The target is the uncharacterized protein AF_1993 from Archaeoglobus fulgidus: NYYYEANYDKELVAYDEGVFNDRVHFTSELLGPGTYRIIAGGTGIVEDIEIIDRSGNVVAKHEDTTNLLYGSSNSFVVRVNYAPPNPGEEYEATIEIYRYVEK

The starting design is a 93-residue minibinder: SKVRITIKIEADSPEEAKKLLEEIMKFALELARKLGITVRYRIKIEDGTIEIEIFVEAEDPEVAREFAKKIEQLAREIADQMGVKVEITIEVE

The binder's second strand pairs with the target backbone, with Val39, Tyr41 and Ile43 hydrogen bonding to target Ser73, Gly71 and Leu69, respectively. Binder Arg42 forms a salt bridge with target Asp64, and the binder's first helix rests against the target's tyrosine-rich N-terminus.

All structures and binding effects here come from computation, and none is measured. Each variant makes substitutions in the best binder so far, the template, and is compared with it.

## Variant 1: positions 25, 47 and 49

With methionine 25 to leucine, aspartate 47 to asparagine and threonine 49 to lysine, predicted binding is greatly reduced. These residues lie in the first helix, a loop and the third strand, respectively. None touches the target consistently before or after, so the contacts leave the loss unexplained.

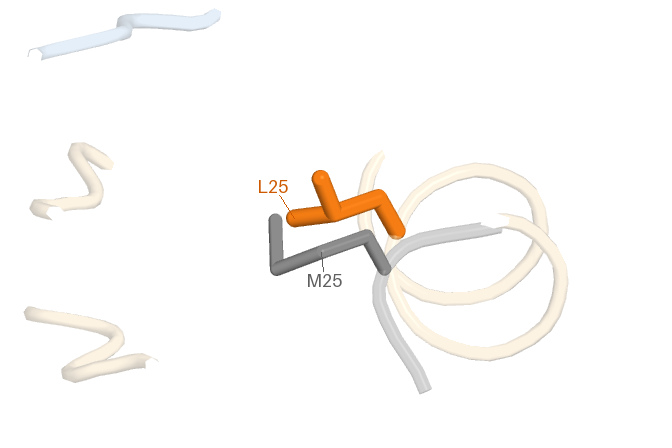
Methionine 25 to leucine, with the old side chain gray and the new one orange; target residues, blue in other close-ups, are too distant to appear. Only one of the repeated predictions is pictured each time, with dashes for its possible hydrogen bonds; only those that persist from model to model count as bonds in the text.

## Variant 2: positions 25 and 40

Methionine 25 to leucine plus arginine 40 to leucine leaves predicted binding about unchanged. On the pairing strand, Leu40 keeps arginine's contacts with target Val59 and Tyr70 and adds target Ser72. This suggests that position 40 supplies packing surface and may not need a charge.

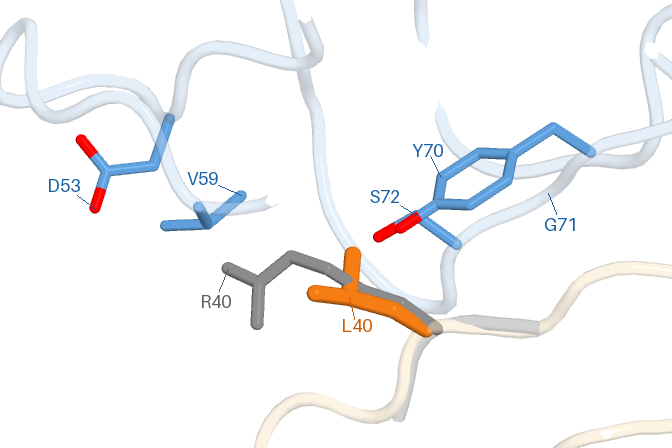
Arginine 40 to leucine, near target Val59, Tyr70 and Ser72.

## Variant 3: positions 21 and 25

Combining leucine 21 to methionine with methionine 25 to leucine slightly outperforms the template in silico, and both carry forward. Helix residue 21 switches from target Tyr3 to Tyr4, while binder Leu29 gains contact with target Ser73. Leu25 has no lasting target contact. The helix may settle a little differently, but neither substitution can take sole credit.

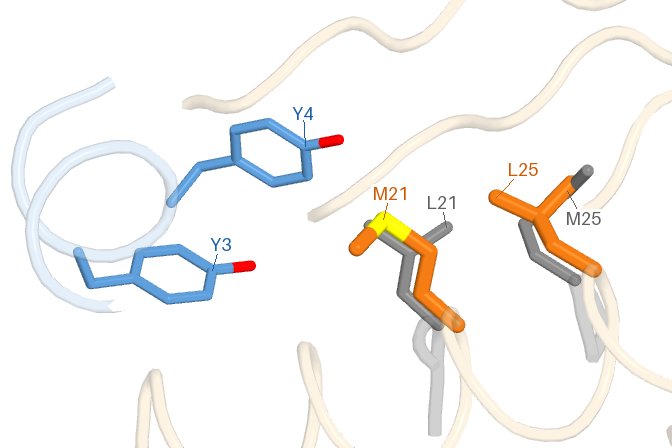
Leucine 21 to methionine and methionine 25 to leucine, with target Tyr3 and Tyr4.

## Variant 4: positions 21 and 39

Methionine 21 to tyrosine with valine 39 to aspartate is computed to be highly unfavorable. The model cannot place this binder reliably, so there are no new contacts to compare. In the template, Val39 pairs with target Ser73 through its backbone. Aspartate is charged and a poor strand former, so it could disrupt that pairing, though the bulky Tyr21 may also contribute.

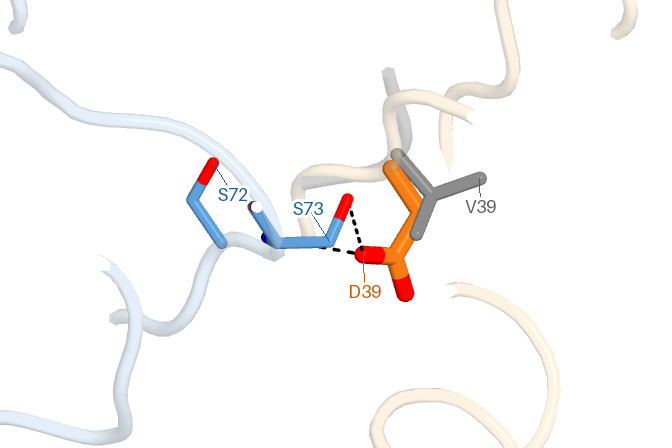
Valine 39 to aspartate, beside target Ser72 and Ser73.

## Variant 5: positions 21 and 37

After methionine 21 to leucine and isoleucine 37 to tyrosine, computed binding goes down slightly. Binder residue 21 loses its hold on target Tyr4, as does binder Ile45 on target Tyr3. Loop residue 37 only grazes target Ser73 with either side chain, so the ring adds little to the interface.

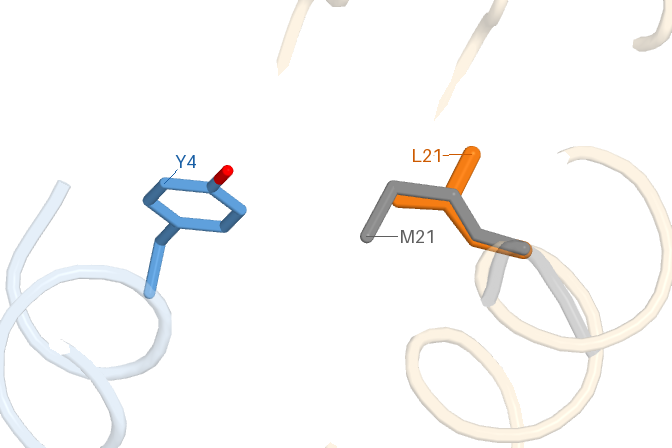
Methionine 21 to leucine, next to target Tyr4.

## Variant 6: positions 21 and 33

When methionine 21 to leucine comes with arginine 33 to glutamine, predicted affinity increases slightly, and this becomes the template. Here Leu21 keeps the contact with target Tyr4. Helix residue 33 has no persistent target partner in either form, so the contacts offer no clear reason for the gain.

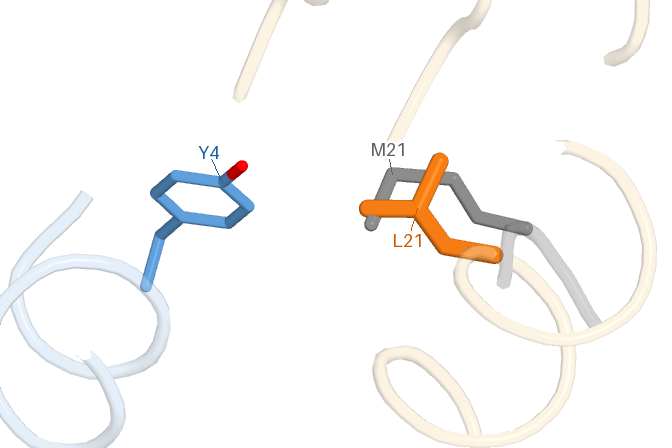
Methionine 21 to leucine, shown with target Tyr4.

## Variant 7: positions 33 and 45

Glutamine 33 to arginine with isoleucine 45 to tyrosine is computed to be about neutral. On the pairing strand, Ile45 touches target Asn1. Tyr45 also reaches target Tyr3, Tyr4 and Leu69 and hydrogen bonds to the Tyr4 backbone. A wider footprint does not guarantee better predicted binding.

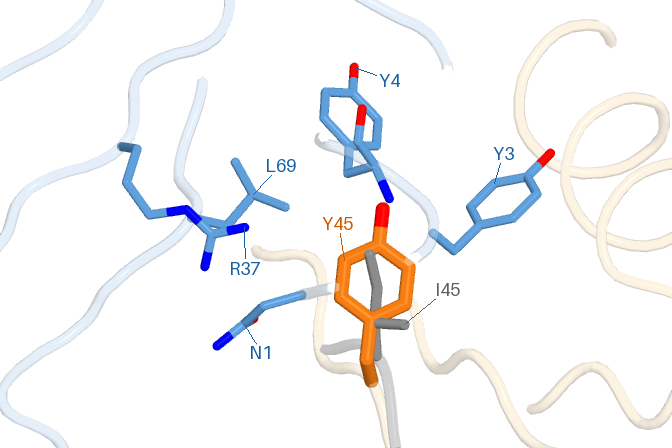
Isoleucine 45 to tyrosine, among target Asn1, Tyr3, Tyr4 and Leu69.

## Variant 8: positions 15 and 33

With glutamate 15 to leucine and glutamine 33 to arginine, predicted binding is essentially unchanged. Neither helix position engages the target steadily, before or after, which probably explains why the changes in charge matter so little.

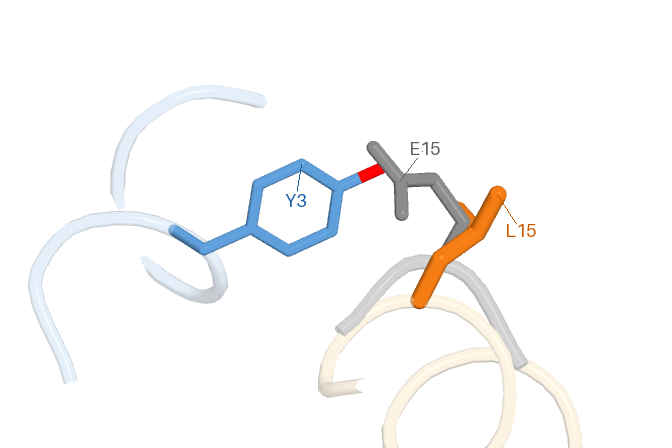
Glutamate 15 to leucine, with target Tyr3 nearby.

## Variant 9: positions 21 and 42

Leucine 21 to methionine plus arginine 42 to methionine underperforms in silico by a wide margin. Met42 still lies against target His62 and Leu68 and adds target Tyr70, but a neutral side chain cannot keep the salt bridge to target Asp64. Helix contacts shift too: residue 21 leaves target Tyr4, and Glu22 loses its hydrogen bond to target Tyr8. Since variant 3 tolerates Met21, the missing salt bridge is the likelier cause.

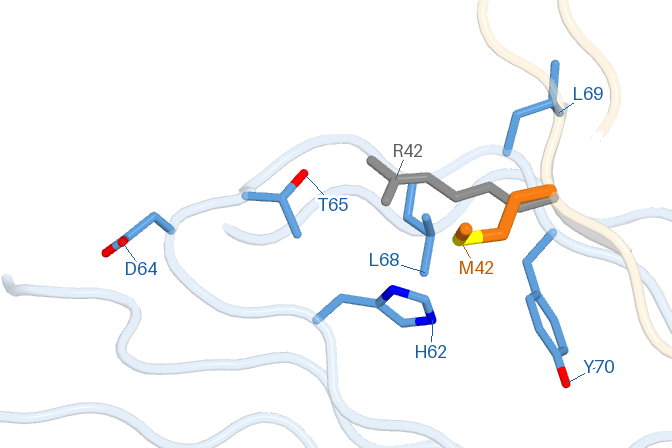
Arginine 42 to methionine, near target His62, Asp64, Leu68 and Tyr70.

## Variant 10: positions 33 and 53

Glutamine 33 to arginine with glutamate 53 to leucine is computed to be slightly unfavorable. Neither residue 33 nor residue 53, on the third strand, keeps a target contact in either form. Binder Ile45 loses contact with target Asn1, but its link to these substitutions is unclear.

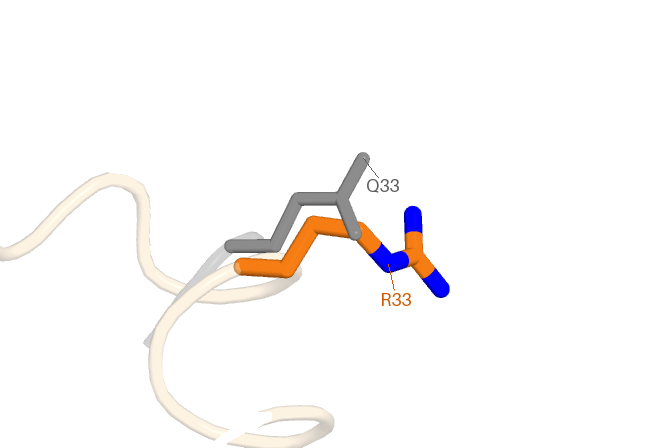
Glutamine 33 to arginine, with no target residue close enough to draw.

## Variant 11: positions 29 and 33

With leucine 29 to tryptophan and glutamine 33 to arginine, computed binding goes up slightly, and both enter the template. In the first helix, Leu29 reaches only target Ser73, whereas the broad indole of Trp29 covers target Pro33, Gly34, Ser72 and Ser73. Binder Tyr41 gives up its contact with target Ser72. These small target residues plausibly leave room for a large, flat ring. Arg33 makes no regular contact, so tryptophan probably supplies the gain, although it is not tested alone.

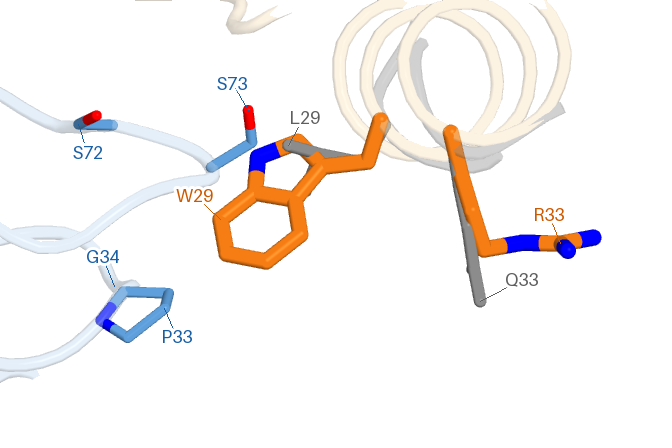
Leucine 29 to tryptophan and glutamine 33 to arginine, with target Pro33, Gly34, Ser72 and Ser73.

## Variant 12: positions 18 and 29

Lysine 18 to arginine plus tryptophan 29 to leucine slightly underperforms in silico. In the helix, Arg18 keeps lysine's contact with target Asn7 and adds target Tyr4, while Leu29 retreats to target Ser73 alone. Losing the indole could account for a decline this small.

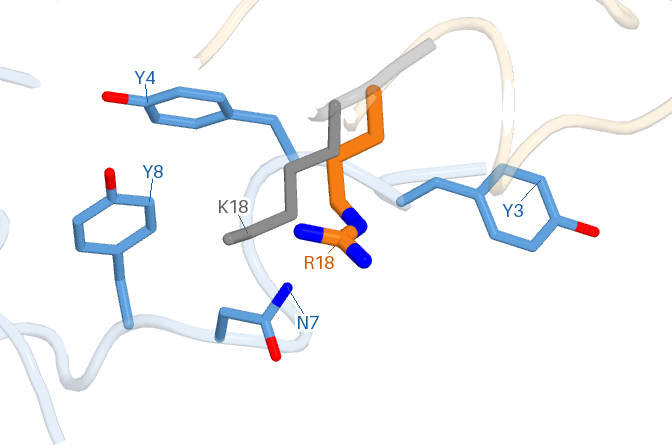
Lysine 18 to arginine, near target Tyr3, Tyr4, Asn7 and Tyr8.

## Variant 13: positions 21 and 29

After leucine 21 to phenylalanine and tryptophan 29 to leucine, predicted affinity decreases. Phe21 meets target Tyr4 as leucine does, and residue 29 again loses target Pro33, Gly34 and Ser72. The drop exceeds that of variant 12, hinting that a rigid ring fits position 21 less well.

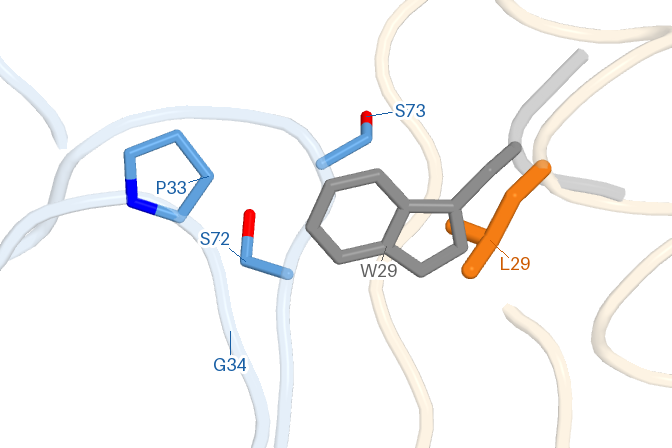
Tryptophan 29 to leucine, beside target Pro33, Gly34, Ser72 and Ser73.

## Variant 14: position 18

With lysine 18 to methionine alone, predicted binding is improved, and Met18 joins the template. The side chain trades contact with target Asn7 for target Tyr3 and Tyr4. This gain belongs to a single substitution, probably because flexible, uncharged methionine fits well against aromatic rings without the cost of partly burying a charge.

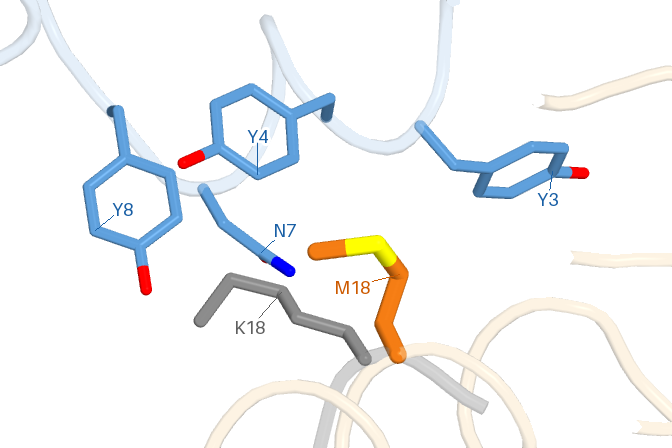
Lysine 18 to methionine, with target Tyr3, Tyr4, Asn7 and Tyr8.

## Variant 15: positions 18, 22 and 29

Methionine 18 to lysine, glutamate 22 to glutamine and tryptophan 29 to leucine together send computed binding far down. On the helix, Glu22 hydrogen bonds to target Asn7 and Tyr8, whereas Gln22 only rests against target Tyr3. Lys18 bonds to target Asn7 but loses target Tyr4, and Leu29 keeps only target Ser73. A carboxylate may be the better hydrogen bond acceptor here, though the two reversions probably share the blame.

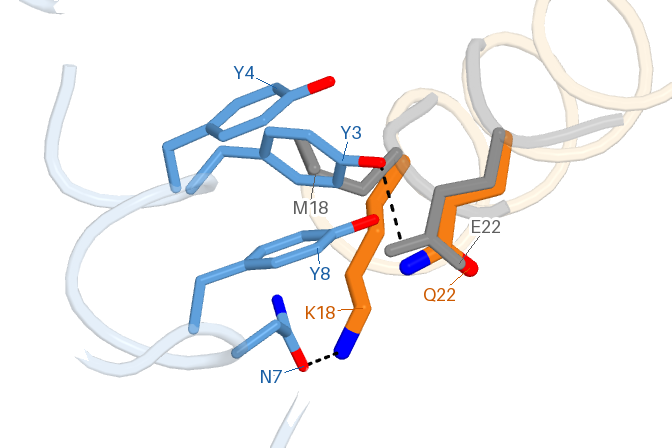
Methionine 18 to lysine and glutamate 22 to glutamine, near target Tyr3, Tyr4, Asn7 and Tyr8.

## Variant 16: positions 18 and 29

Methionine 18 to lysine with tryptophan 29 to tyrosine is computed to be unfavorable. Lys18 contacts target Tyr4, Asn7 and Tyr8 but not Tyr3, and binder Glu22 comes near the like-charged target Glu102. Tyr29 hydrogen bonds to the backbone of target Gly34 and Ser72 but misses target Pro33. Losing Met18 could explain the result by itself, so tyrosine's merit remains open.

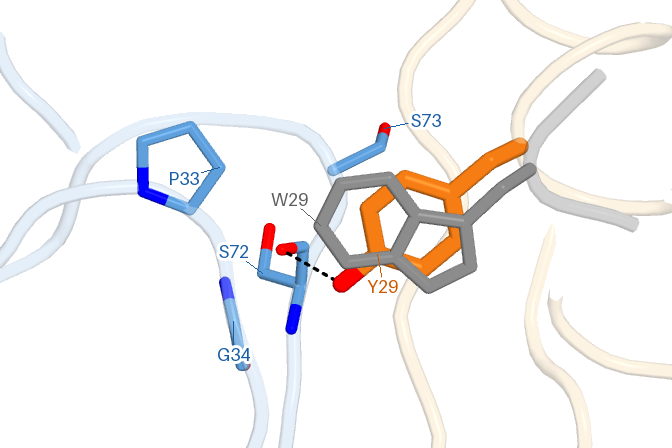
Tryptophan 29 to tyrosine, with target Pro33, Gly34, Ser72 and Ser73.

## Variant 17: positions 18, 29 and 45

With methionine 18 to lysine, tryptophan 29 to leucine and isoleucine 45 to phenylalanine, predicted binding is reduced. Phe45 keeps target Tyr4 and adds target Asn1, Tyr3 and Leu69, while Lys18 and Leu29 are left with just target Asn7 and Ser73, respectively. The new ring apparently cannot make up for the lost helix packing.

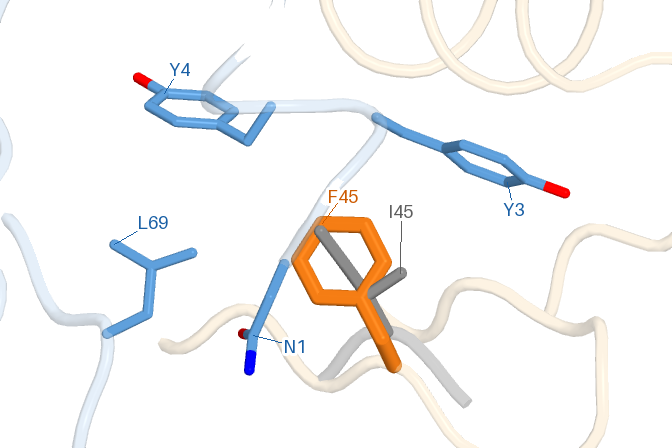
Isoleucine 45 to phenylalanine, among target Asn1, Tyr3, Tyr4 and Leu69.

## What the predictions favor

The best design overall is variant 14: SKVRITIKIEADSPEEAMKLLEEILKFAWELARKLGITVRYRIKIEDGTIEIEIFVEAEDPEVAREFAKKIEQLAREIADQMGVKVEITIEVE

Its net substitutions are lysine 18 to methionine, methionine 25 to leucine and leucine 29 to tryptophan. It far outperforms the starting design in silico, and its interface is modelled with confidence.

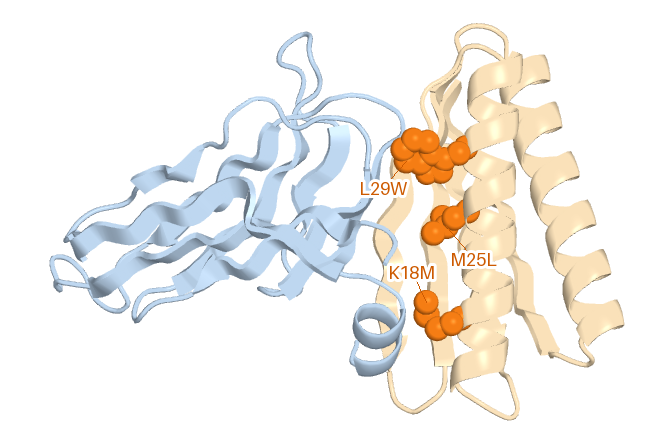
The final complex, with the target pale blue, the binder pale orange and side chains that differ from the start as orange spheres.

The predictions favor a binder strand whose positions 39, 41 and 43 pair with the backbone of target Ser73, Gly71 and Leu69. Around that pairing, Thr38 and Tyr41 hydrogen bond to target Asn74 and Thr35, and Arg42 offers a positive charge to target Asp64. Positions 40 and 45 appear more permissive, though rings at 45 show no clear benefit.

On the binder helix, the best-supported choice is methionine at 18, against target Tyr3 and Tyr4. Combined substitutions also point to an aliphatic side chain at 21, glutamate at 22 for target Asn7 and Tyr8, and tryptophan at 29 over the patch around target Gly34.

With the same caution, the predictions argue against aspartate at 39, removing the charge at 22 or 42, and aromatic rings at 21. Positions away from the interface also need care, since the variant that changes 47 and 49 loses much predicted binding.